# Substitutions in a nanobody directed at tbc-8

The target is the Rab GTPase-activating protein tbc-8 of *Caenorhabditis elegans*.

Target sequence, possibly a single domain: INTKEVRRMAWPYLLGLFEWNESPESRLEQFTSQYWQDIEEWRVLEAEVRRRDEEAFRAARARKAASPVREESCDVFEDPNEPTCSQHYDRENLITLFRANLHRIDKDVERCDRNLMFFSNKDNLESLRRVMYTYVRRNLEEGYTQGMCDLLAPLLVTFEDEALTLECFSLLMLRQRGKFPQRPGMSKCLLNLRSLIQVVDPQIYALISDIDYAQALSFAFRWFLLDFKRELSYECTYKVWEVIWAAQ

Starting nanobody, numbered sequentially along the chain: EVQLVESGGRLVRTGGSLRLSCAASGFTLDYYAMGWFRQAPGKEREVVAAISRSGDSTWHADFVKGRFTISRDNAKNTVYLQMNSLKPEDTAVYYCATDLSGFYEVTSPSEFDYWGQGTQVTVSS

In silico complex, binder last:
């Protein structure tokens, strides 16, 4: 039995997409249909993003270089009382938000796991990009956070099915949501690590006990944010993820 | 690994023509604007031409306008610089570069993340 085939069957249940007594065939068809409908919708938005990138290119080249670029290009001076566009410009806000997210995604996709043979194939990088675009389009309030591609990539490698990957990734992101900076989940992980260090290695604990735990354990932030993905091979990552998901 | 590799630089006579190529590997050019830069001995690196991601918009510095043409072939992941009516002052090392941030508004050399190794163009009288 192919281990990858076993994972394709088991992971949707471990992540909670399907109930253990569920026969998922009609839901898989619905996911695929909805996925491609979502792609058709955001391709229209992407075309507008491309048009705006083109206009920005032209505008930058039309301006004379008078002085070094100043902070005015940085929106740090956004006026809190600046009149927002009326509600009849909701599409403009959507395009602006989507544009910012697409630029971040494009950058991370080009760098994601390029040492893995699966991603040496350009078509697989484009699959990764499409799934990430679709996720972010569904979740614009959350938006793209650096590292999301690291969590998405192992799912795509395993499933090789964009729609199933998206649905499973969406559930994975719900589990990860508590670890974002505005949520207490990361603090709990770091405090639990400190308590574990106290038990396992009192000498190391003594060295860090006088320091703020977030500073002392900052090296472990990425471990918990990405569930060790950048610390392990894909095979080890799969085993760790399966343990984490099963313990829920 | 992201790489840009220039080729096509050589010795050519005044009035001659030359085509430079910049092949990208490790990323897809389709999503990024590209630029050609040059650096003559003892001078600062300067922008020669730039092209939008689609290729629909191009920009050329005044000192090469009418003589040089930037183009791209996204299917081949390659950017070109066609140089005609070459002059001795065009002698320089030519570099291609990209800004992976996705912003098209700045062409200063300090704003570009990835650079090729360069190809030497020499124009003799």

None of these binders has been made or tested, and every structure and binding effect is a prediction.

## Trial 1: p.Thr28Arg

When it comes to p.Thr28Arg in CDR1, predicted binding gets worse. A small polar side chain becomes long and positively charged, but neither binder has a reliable placement on the target, so contacts cannot explain the loss. The starting design remains the template, the best design so far, on which the next trial builds.

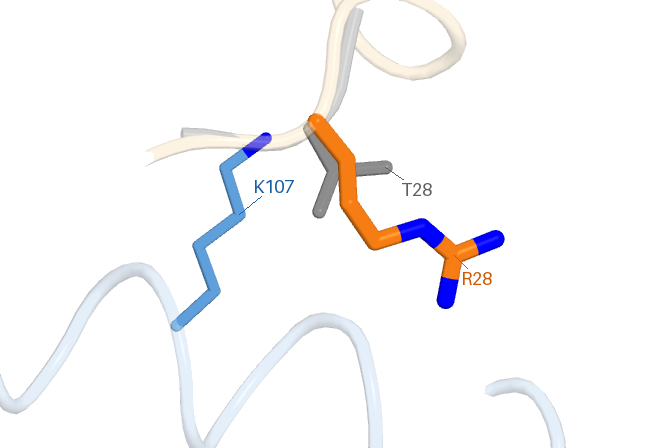
The p.Thr28Arg site near target Lys107, with the old binder laid onto the new pose, the old side chain gray, the new one orange and the target blue. Only one of the repeated predictions is pictured each time, with dashes for its possible hydrogen bonds; some don't hold up in repeat predictions, and the text doesn't count them.

## Trial 2: p.Gly102Tyr

The binder bearing p.Gly102Tyr in CDR3 is predicted to engage the target more tightly than the template does. It now settles into a defined pose, although Tyr102 itself makes no consistent contact. Replacing glycine may restrict the loop's shape, which would be an indirect benefit. The substitution is carried forward.

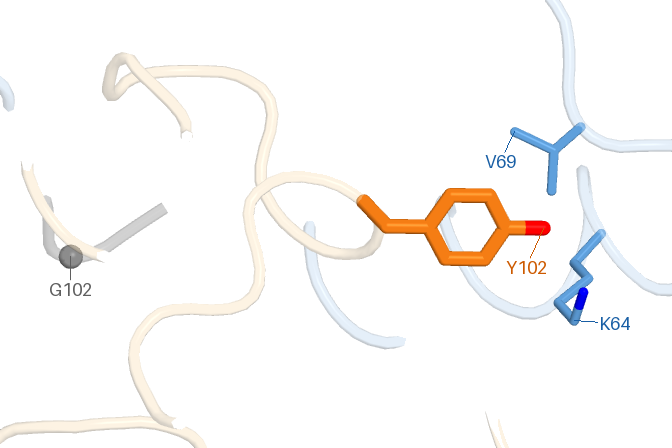
The p.Gly102Tyr site with target Lys64 and Val69, the old binder superimposed on the new pose.

## Trial 3: p.Thr28Arg, p.His60Tyr, p.Phe103Gly, p.Thr107Tyr

With p.Thr28Arg, p.His60Tyr, p.Phe103Gly and p.Thr107Tyr, the binder is expected to bind far less tightly. In the template, Thr28 hydrogen bonds to target Glu110 through both backbone and side chain, while framework His60 and CDR3 residues Phe103 and Thr107 have no lasting contacts. The variant cannot be placed reliably, and no single substitution can be blamed. The template stands.

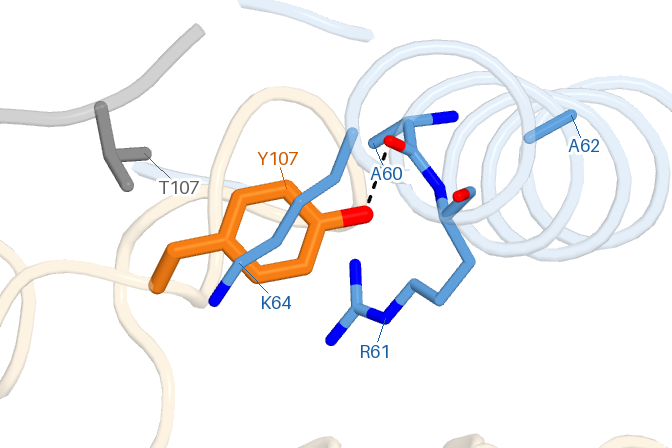
The p.Thr107Tyr site with target Ala60, Arg61, Ala62 and Lys64, the old binder superimposed on the new pose.

## Trial 4: p.Thr28Arg, p.Arg53Trp, p.Phe103Gly, p.Val106Leu, p.Thr107Tyr

The mutant combining p.Thr28Arg, p.Arg53Trp, p.Phe103Gly, p.Val106Leu and p.Thr107Tyr looks like an improvement in predicted binding. The template's Arg53, in CDR2, presses a positive charge against target Arg50. Trp53 removes that repulsion, lies against target Arg50 and Asp53, and hydrogen bonds to the Arg50 backbone.

The pose shifts. Binder residue 28 leaves target Glu110 for a salt bridge with Glu126, residue 106 moves from target His103 to Phe57, and Gly103 and Tyr107 only graze the surface. Binder Tyr32 picks up target Asp106 and Glu110, and Leu100 meets target Lys107. Three substitutions are shared with trial 3, so the difference lies in adding Trp53 and Leu106, keeping His60, or some combination. All five enter the template.

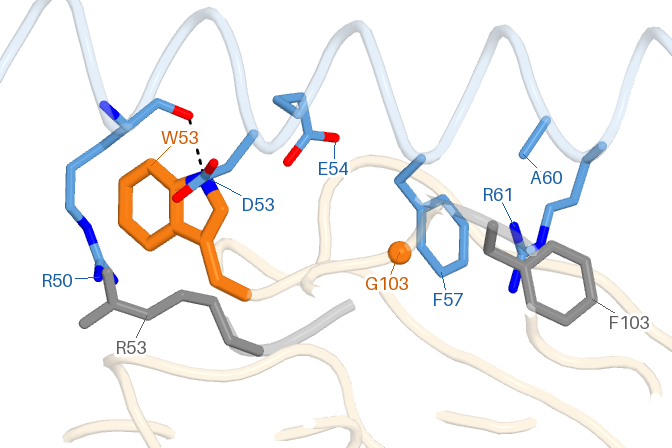
The p.Arg53Trp and p.Phe103Gly sites with target Arg50, Asp53, Glu54, Phe57, Ala60 and Arg61.

## Trial 5: p.Tyr31Trp, p.Leu106Phe

For p.Tyr31Trp with p.Leu106Phe, the direction of predicted binding is downward. In CDR1, Trp31 still rests on target Arg50 and Glu126 but lacks the tyrosine's hydrogen bonds to Glu126 and Arg129. In CDR3, Phe106 reaches beyond target Phe57 to Ala60, Arg61 and Lys64. The pose shifts, however, parting binder Arg28 from target Glu126 and binder Phe27 from target Glu110. The CDR1 losses plausibly outweigh the added packing, and the pair is dropped.

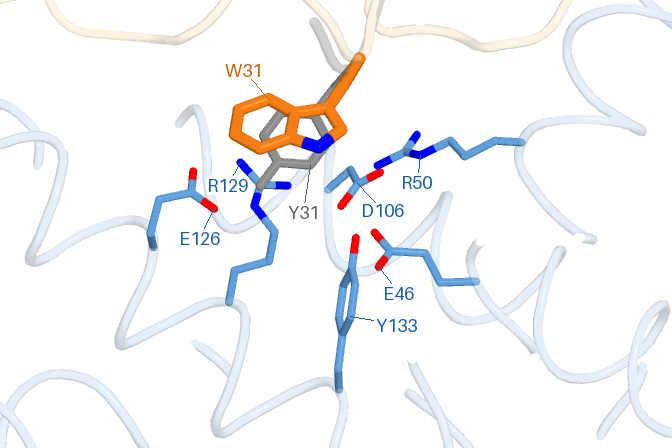
The p.Tyr31Trp site with target Arg50, Glu126 and Arg129 among its neighbours.

## Trial 6: p.Tyr31Trp, p.Phe112Tyr

Now, when it comes to p.Tyr31Trp with p.Phe112Tyr, predicted binding stays about where it was. Trp31 again gives up the tyrosine's hydrogen bonds but keeps its packing, and Tyr112 in CDR3 stays off the target. The binder's Arg28 salt bridge is among the losses, while Tyr32 and Tyr102 gain hydrogen bonds to target Arg129 and Arg50, respectively. These changes seem to cancel, and the template is retained.

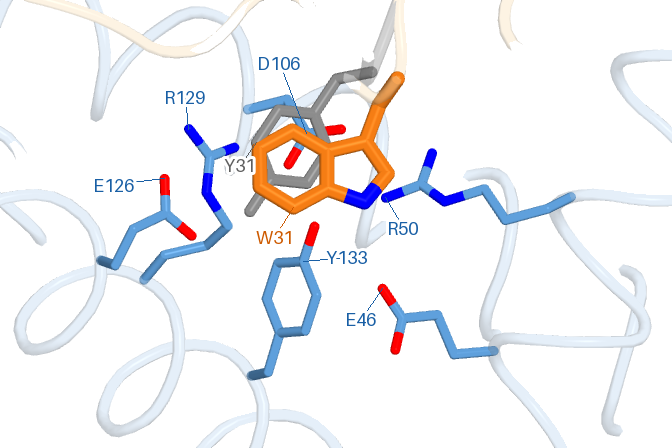
The p.Tyr31Trp site with target Glu46, Arg50, Asp106, Glu126, Arg129 and Tyr133.

## Trial 7: p.Ile51Tyr, p.Tyr102Gln

The binder bearing p.Ile51Tyr and p.Tyr102Gln is predicted to hold the target far less tightly than the template does. By now the template's Tyr102 lies against target His103 and hydrogen bonds to Asp106, whereas Ile51 in CDR2 only brushes target Phe57. The variant has no dependable pose. Losing the ring at 102 could be responsible, as could crowding the nanobody's fold at 51. Neither substitution is kept.

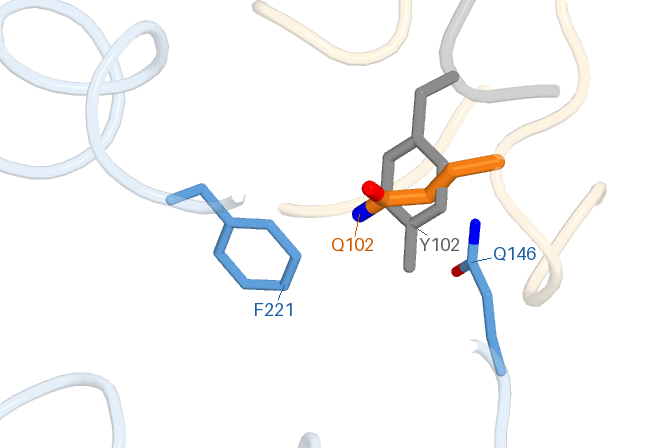
The p.Tyr102Gln site with target Gln146 and Phe221, the old binder superimposed on the new pose.

## Trial 8: p.Tyr31Trp, p.Tyr104Glu, p.Leu106Phe

With p.Tyr31Trp, p.Tyr104Glu and p.Leu106Phe, the binder is expected to bind more tightly. The template's Tyr104, in CDR3, touches target Glu71 and hydrogen bonds to Arg99. Glu104 instead forms a salt bridge with that arginine, rests on target Ala56 and makes a backbone hydrogen bond to target Arg63. Phe106 covers target Phe57, Ala60 and Arg61 along one helical face, while Trp31 retains only target Arg50.

This design differs from that of trial 5 only by Glu104, so the glutamate turns a predicted loss into a gain, probably through charge pairing. All three substitutions join the template.

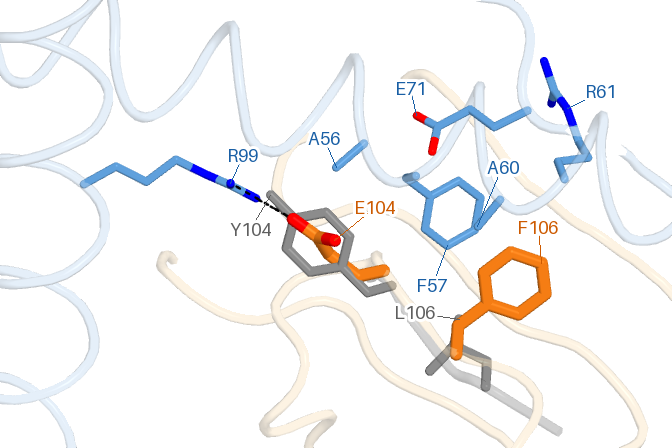
The p.Tyr104Glu and p.Leu106Phe sites with target Ala56, Phe57, Ala60, Arg61, Glu71 and Arg99.

## Trial 9: p.His60Tyr, p.Phe112Tyr

Honestly, the mutant with p.His60Tyr and p.Phe112Tyr looks like a step backward in computed binding. Neither position holds on to the target before or after. Elsewhere, binder Asp113 loses its salt bridge with target Arg111, though binder Glu1 and Tyr32 gain contacts. Tyr112 might disturb its neighbour Asp113, but the contacts give no firm explanation. The template is unchanged.

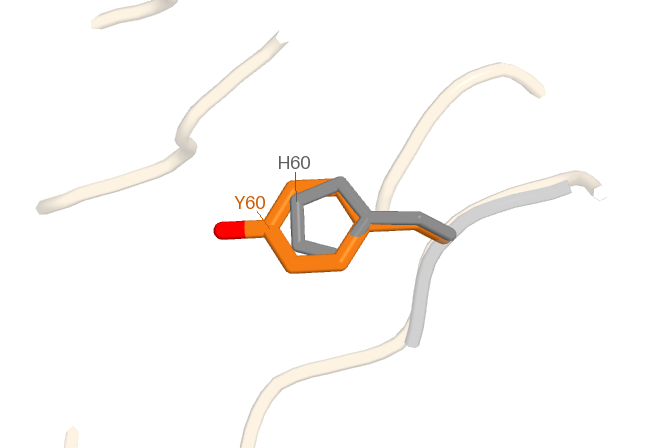
The p.His60Tyr site, with no target residue near enough to draw.

## Trial 10: p.Tyr32His, p.Thr98Arg

For p.Tyr32His with p.Thr98Arg, predicted binding shows no real movement. Arg98, at the base of CDR3, makes a salt bridge with target Glu110, which the threonine does not reach. But the smaller His32 and nearby Phe27 in CDR1 both let go of that glutamate, and binder Asp113 ends up close to its like charge while losing target Arg111. The new bridge appears to be offset, and the pair is not adopted.

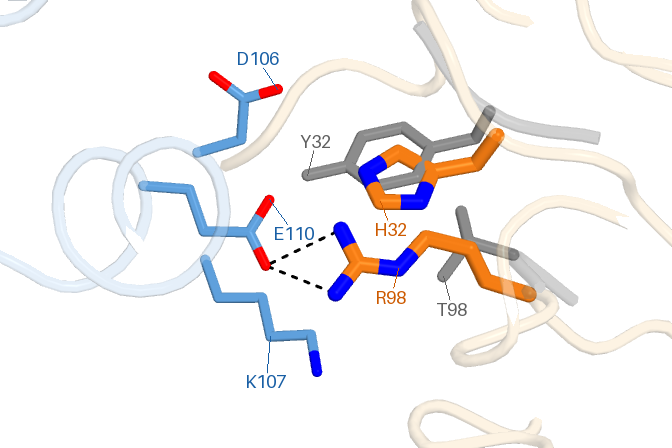
The p.Tyr32His and p.Thr98Arg sites with target Asp106, Lys107 and Glu110.

## Trial 11: p.Leu100Phe, p.Phe112Tyr

When it comes to p.Leu100Phe and p.Phe112Tyr, both in CDR3, modelled binding gets worse. Phe100 keeps the leucine's contact with target Lys107 and adds Glu110, CDR1 gains contacts too, and Tyr112 again finds no partner. The contacts therefore do not account for the decline. The template stays as it is.

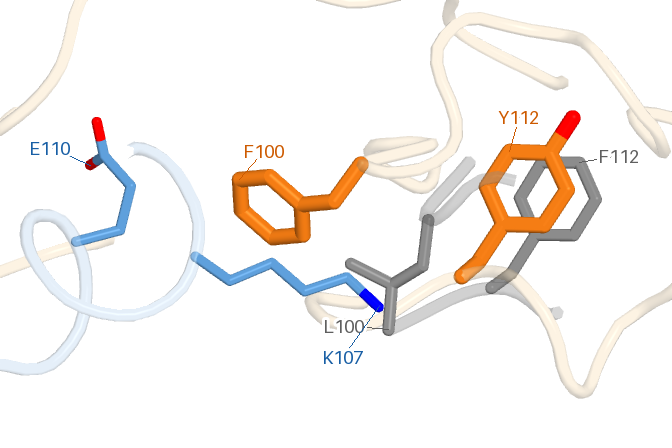
The p.Leu100Phe and p.Phe112Tyr sites with target Lys107 and Glu110.

## Trial 12: p.Phe27Tyr, p.Phe63Ser, p.Thr98Arg

The binder bearing p.Phe27Tyr, p.Phe63Ser and p.Thr98Arg is predicted to engage the target more tightly than the template does. Tyr27 in CDR1 keeps a ring on target Glu110 and extends to Arg114 in a target loop. Arg98 again pairs with Glu110, despite lying near the positive charge of target Arg111, and framework Ser63 makes no persistent contact.

Unlike in trial 10, the salt bridge comes with binder residues 27 and 32 still engaging the glutamate. That may explain the gain, although no substitution is isolated here. All three are carried forward.

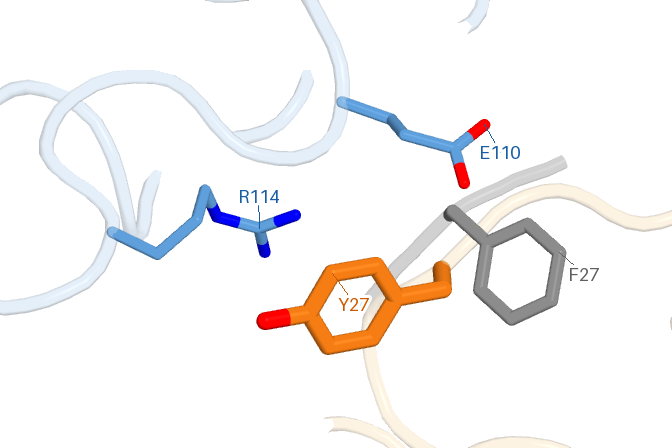
The p.Phe27Tyr site with target Glu110 and Arg114.

## Trial 13: p.Tyr32His, p.Glu105Asp

With p.Tyr32His and p.Glu105Asp, the binder is expected to bind about as tightly as before. His32 only skims target Glu110, where the tyrosine makes a hydrogen bond, and neither acid at CDR3 position 105 has a stable partner. Binder Tyr27, Trp53 and Leu100 also lose some packing. The contacts do not show why these losses cost so little. The template is retained.

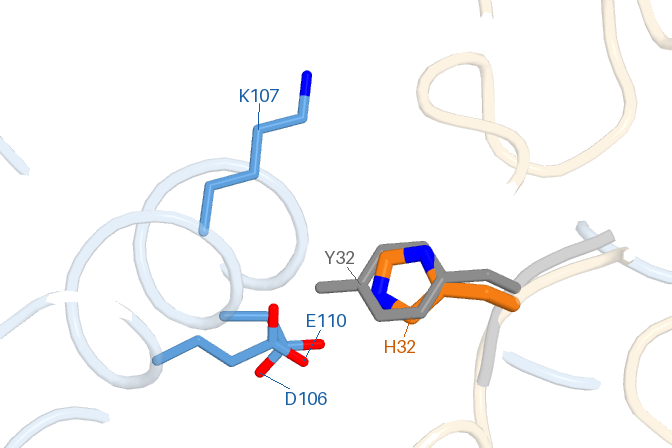
The p.Tyr32His site with target Asp106, Lys107 and Glu110.

## Trial 14: p.Tyr32His, p.Leu100Glu, p.Glu111Ala

The mutant with p.Tyr32His, p.Leu100Glu and p.Glu111Ala looks like a wash in the predictions. His32 again forfeits the hydrogen bond, and Glu100 trades packing against target Lys107 for a place near the like-charged Glu110. CDR3 position 111 stays out of contact. Binder Arg28 loses its salt bridge, but Tyr27 leaves target Arg114 for Val109, Leu125 and a hydrogen bond to Glu126, which may compensate. None of the three is kept.

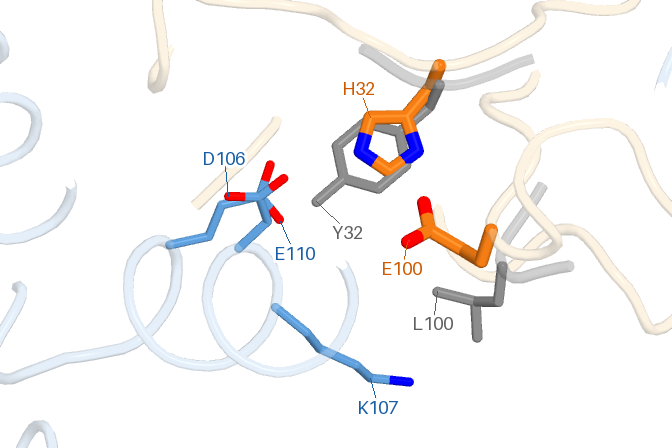
The p.Tyr32His and p.Leu100Glu sites with target Asp106, Lys107 and Glu110.

## Trial 15: p.Tyr27Asn, p.Glu104Asp

For p.Tyr27Asn with p.Glu104Asp, predicted binding is essentially level. Asn27 hardly reaches target Glu110 and Arg114. The shorter Asp104 keeps the backbone hydrogen bond to target Arg63 but loses Ala56 and the Arg99 salt bridge. This tempers the reading of trial 8: a negative charge near these arginines, or the backbone bond, may matter more than that particular bridge. The template stands.

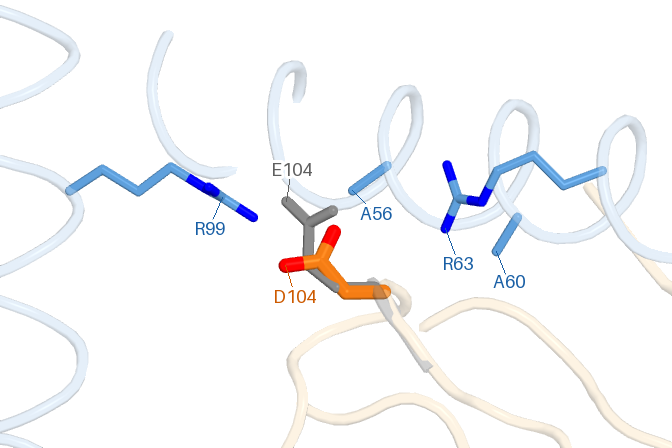
The p.Glu104Asp site with target Ala56, Ala60, Arg63 and Arg99.

## Trial 16: p.His60Tyr

Now, when it comes to p.His60Tyr alone, computed binding stays roughly where it was. Neither side chain at this framework position engages the target, and contacts elsewhere are both gained and lost. This hints that Tyr60 is not the main problem in trials 3 and 9, though those templates differ. The substitution is not adopted.

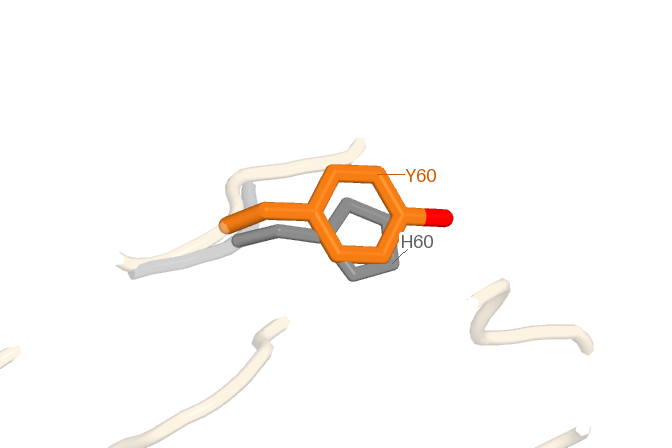
The p.His60Tyr site, with no target residue within drawing range.

## The resulting design and what tbc-8 wants

The best design is the template from trial 12, which has a confidently modelled interface and is predicted to bind far better than the starting nanobody.

Its sequence: EVQLVESGGRLVRTGGSLRLSCAASGYRLDWYAMGWFRQAPGKEREVVAAISWSGDSTWHADSVKGRFTISRDNAKNTVYLQMNSLKPEDTAVYYCARDLSYGEEFYSPSEFDYWGQGTQVTVSS

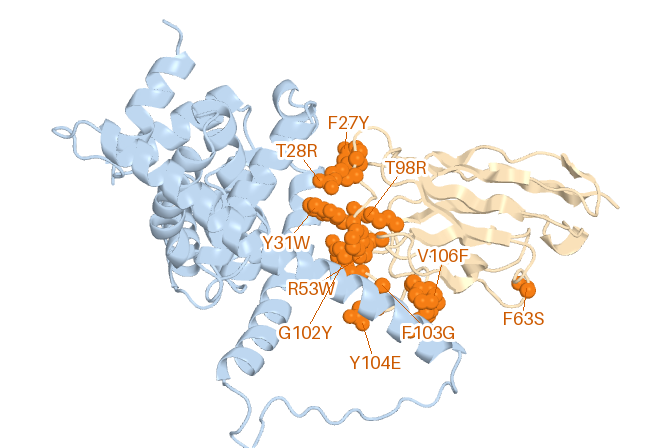
The whole complex, with the target pale blue, the binder pale orange and side chains that differ from the start as orange spheres.

The predictions favor broad, largely aromatic packing along the target's helical surface from Arg50 to Lys64. Binder Trp31 and Trp53 lie against target Arg50, while Ala33, Ala50 and Phe106 gather around target Phe57. Binder Trp59 and Tyr107 continue the cover to target Lys64, and the CDR2 serines at 52, 54 and 57 hydrogen bond to target Glu54.

The best-isolated preferences are in CDR3. One is tyrosine at 102, which ends up against target Asp53, His103 and Lys107. The other is glutamate at 104, near target Arg63 and Arg99, where aspartate also seems tolerated. Around target Glu110, the favored set is Arg98 with tyrosines at 27 and 32, though either ring can be replaced with little predicted cost in the combinations tried. Arg28 complements target Glu126, but appears in an improvement only alongside other substitutions.

The predictions argue against a positive charge at binder position 53 facing target Arg50, and against combining a bulkier residue 51 with loss of the ring at 102. Tyr112 never features in a gain. Extra contact alone is also a poor guide, since the Phe100 variant touches more of the target yet is predicted to bind less well.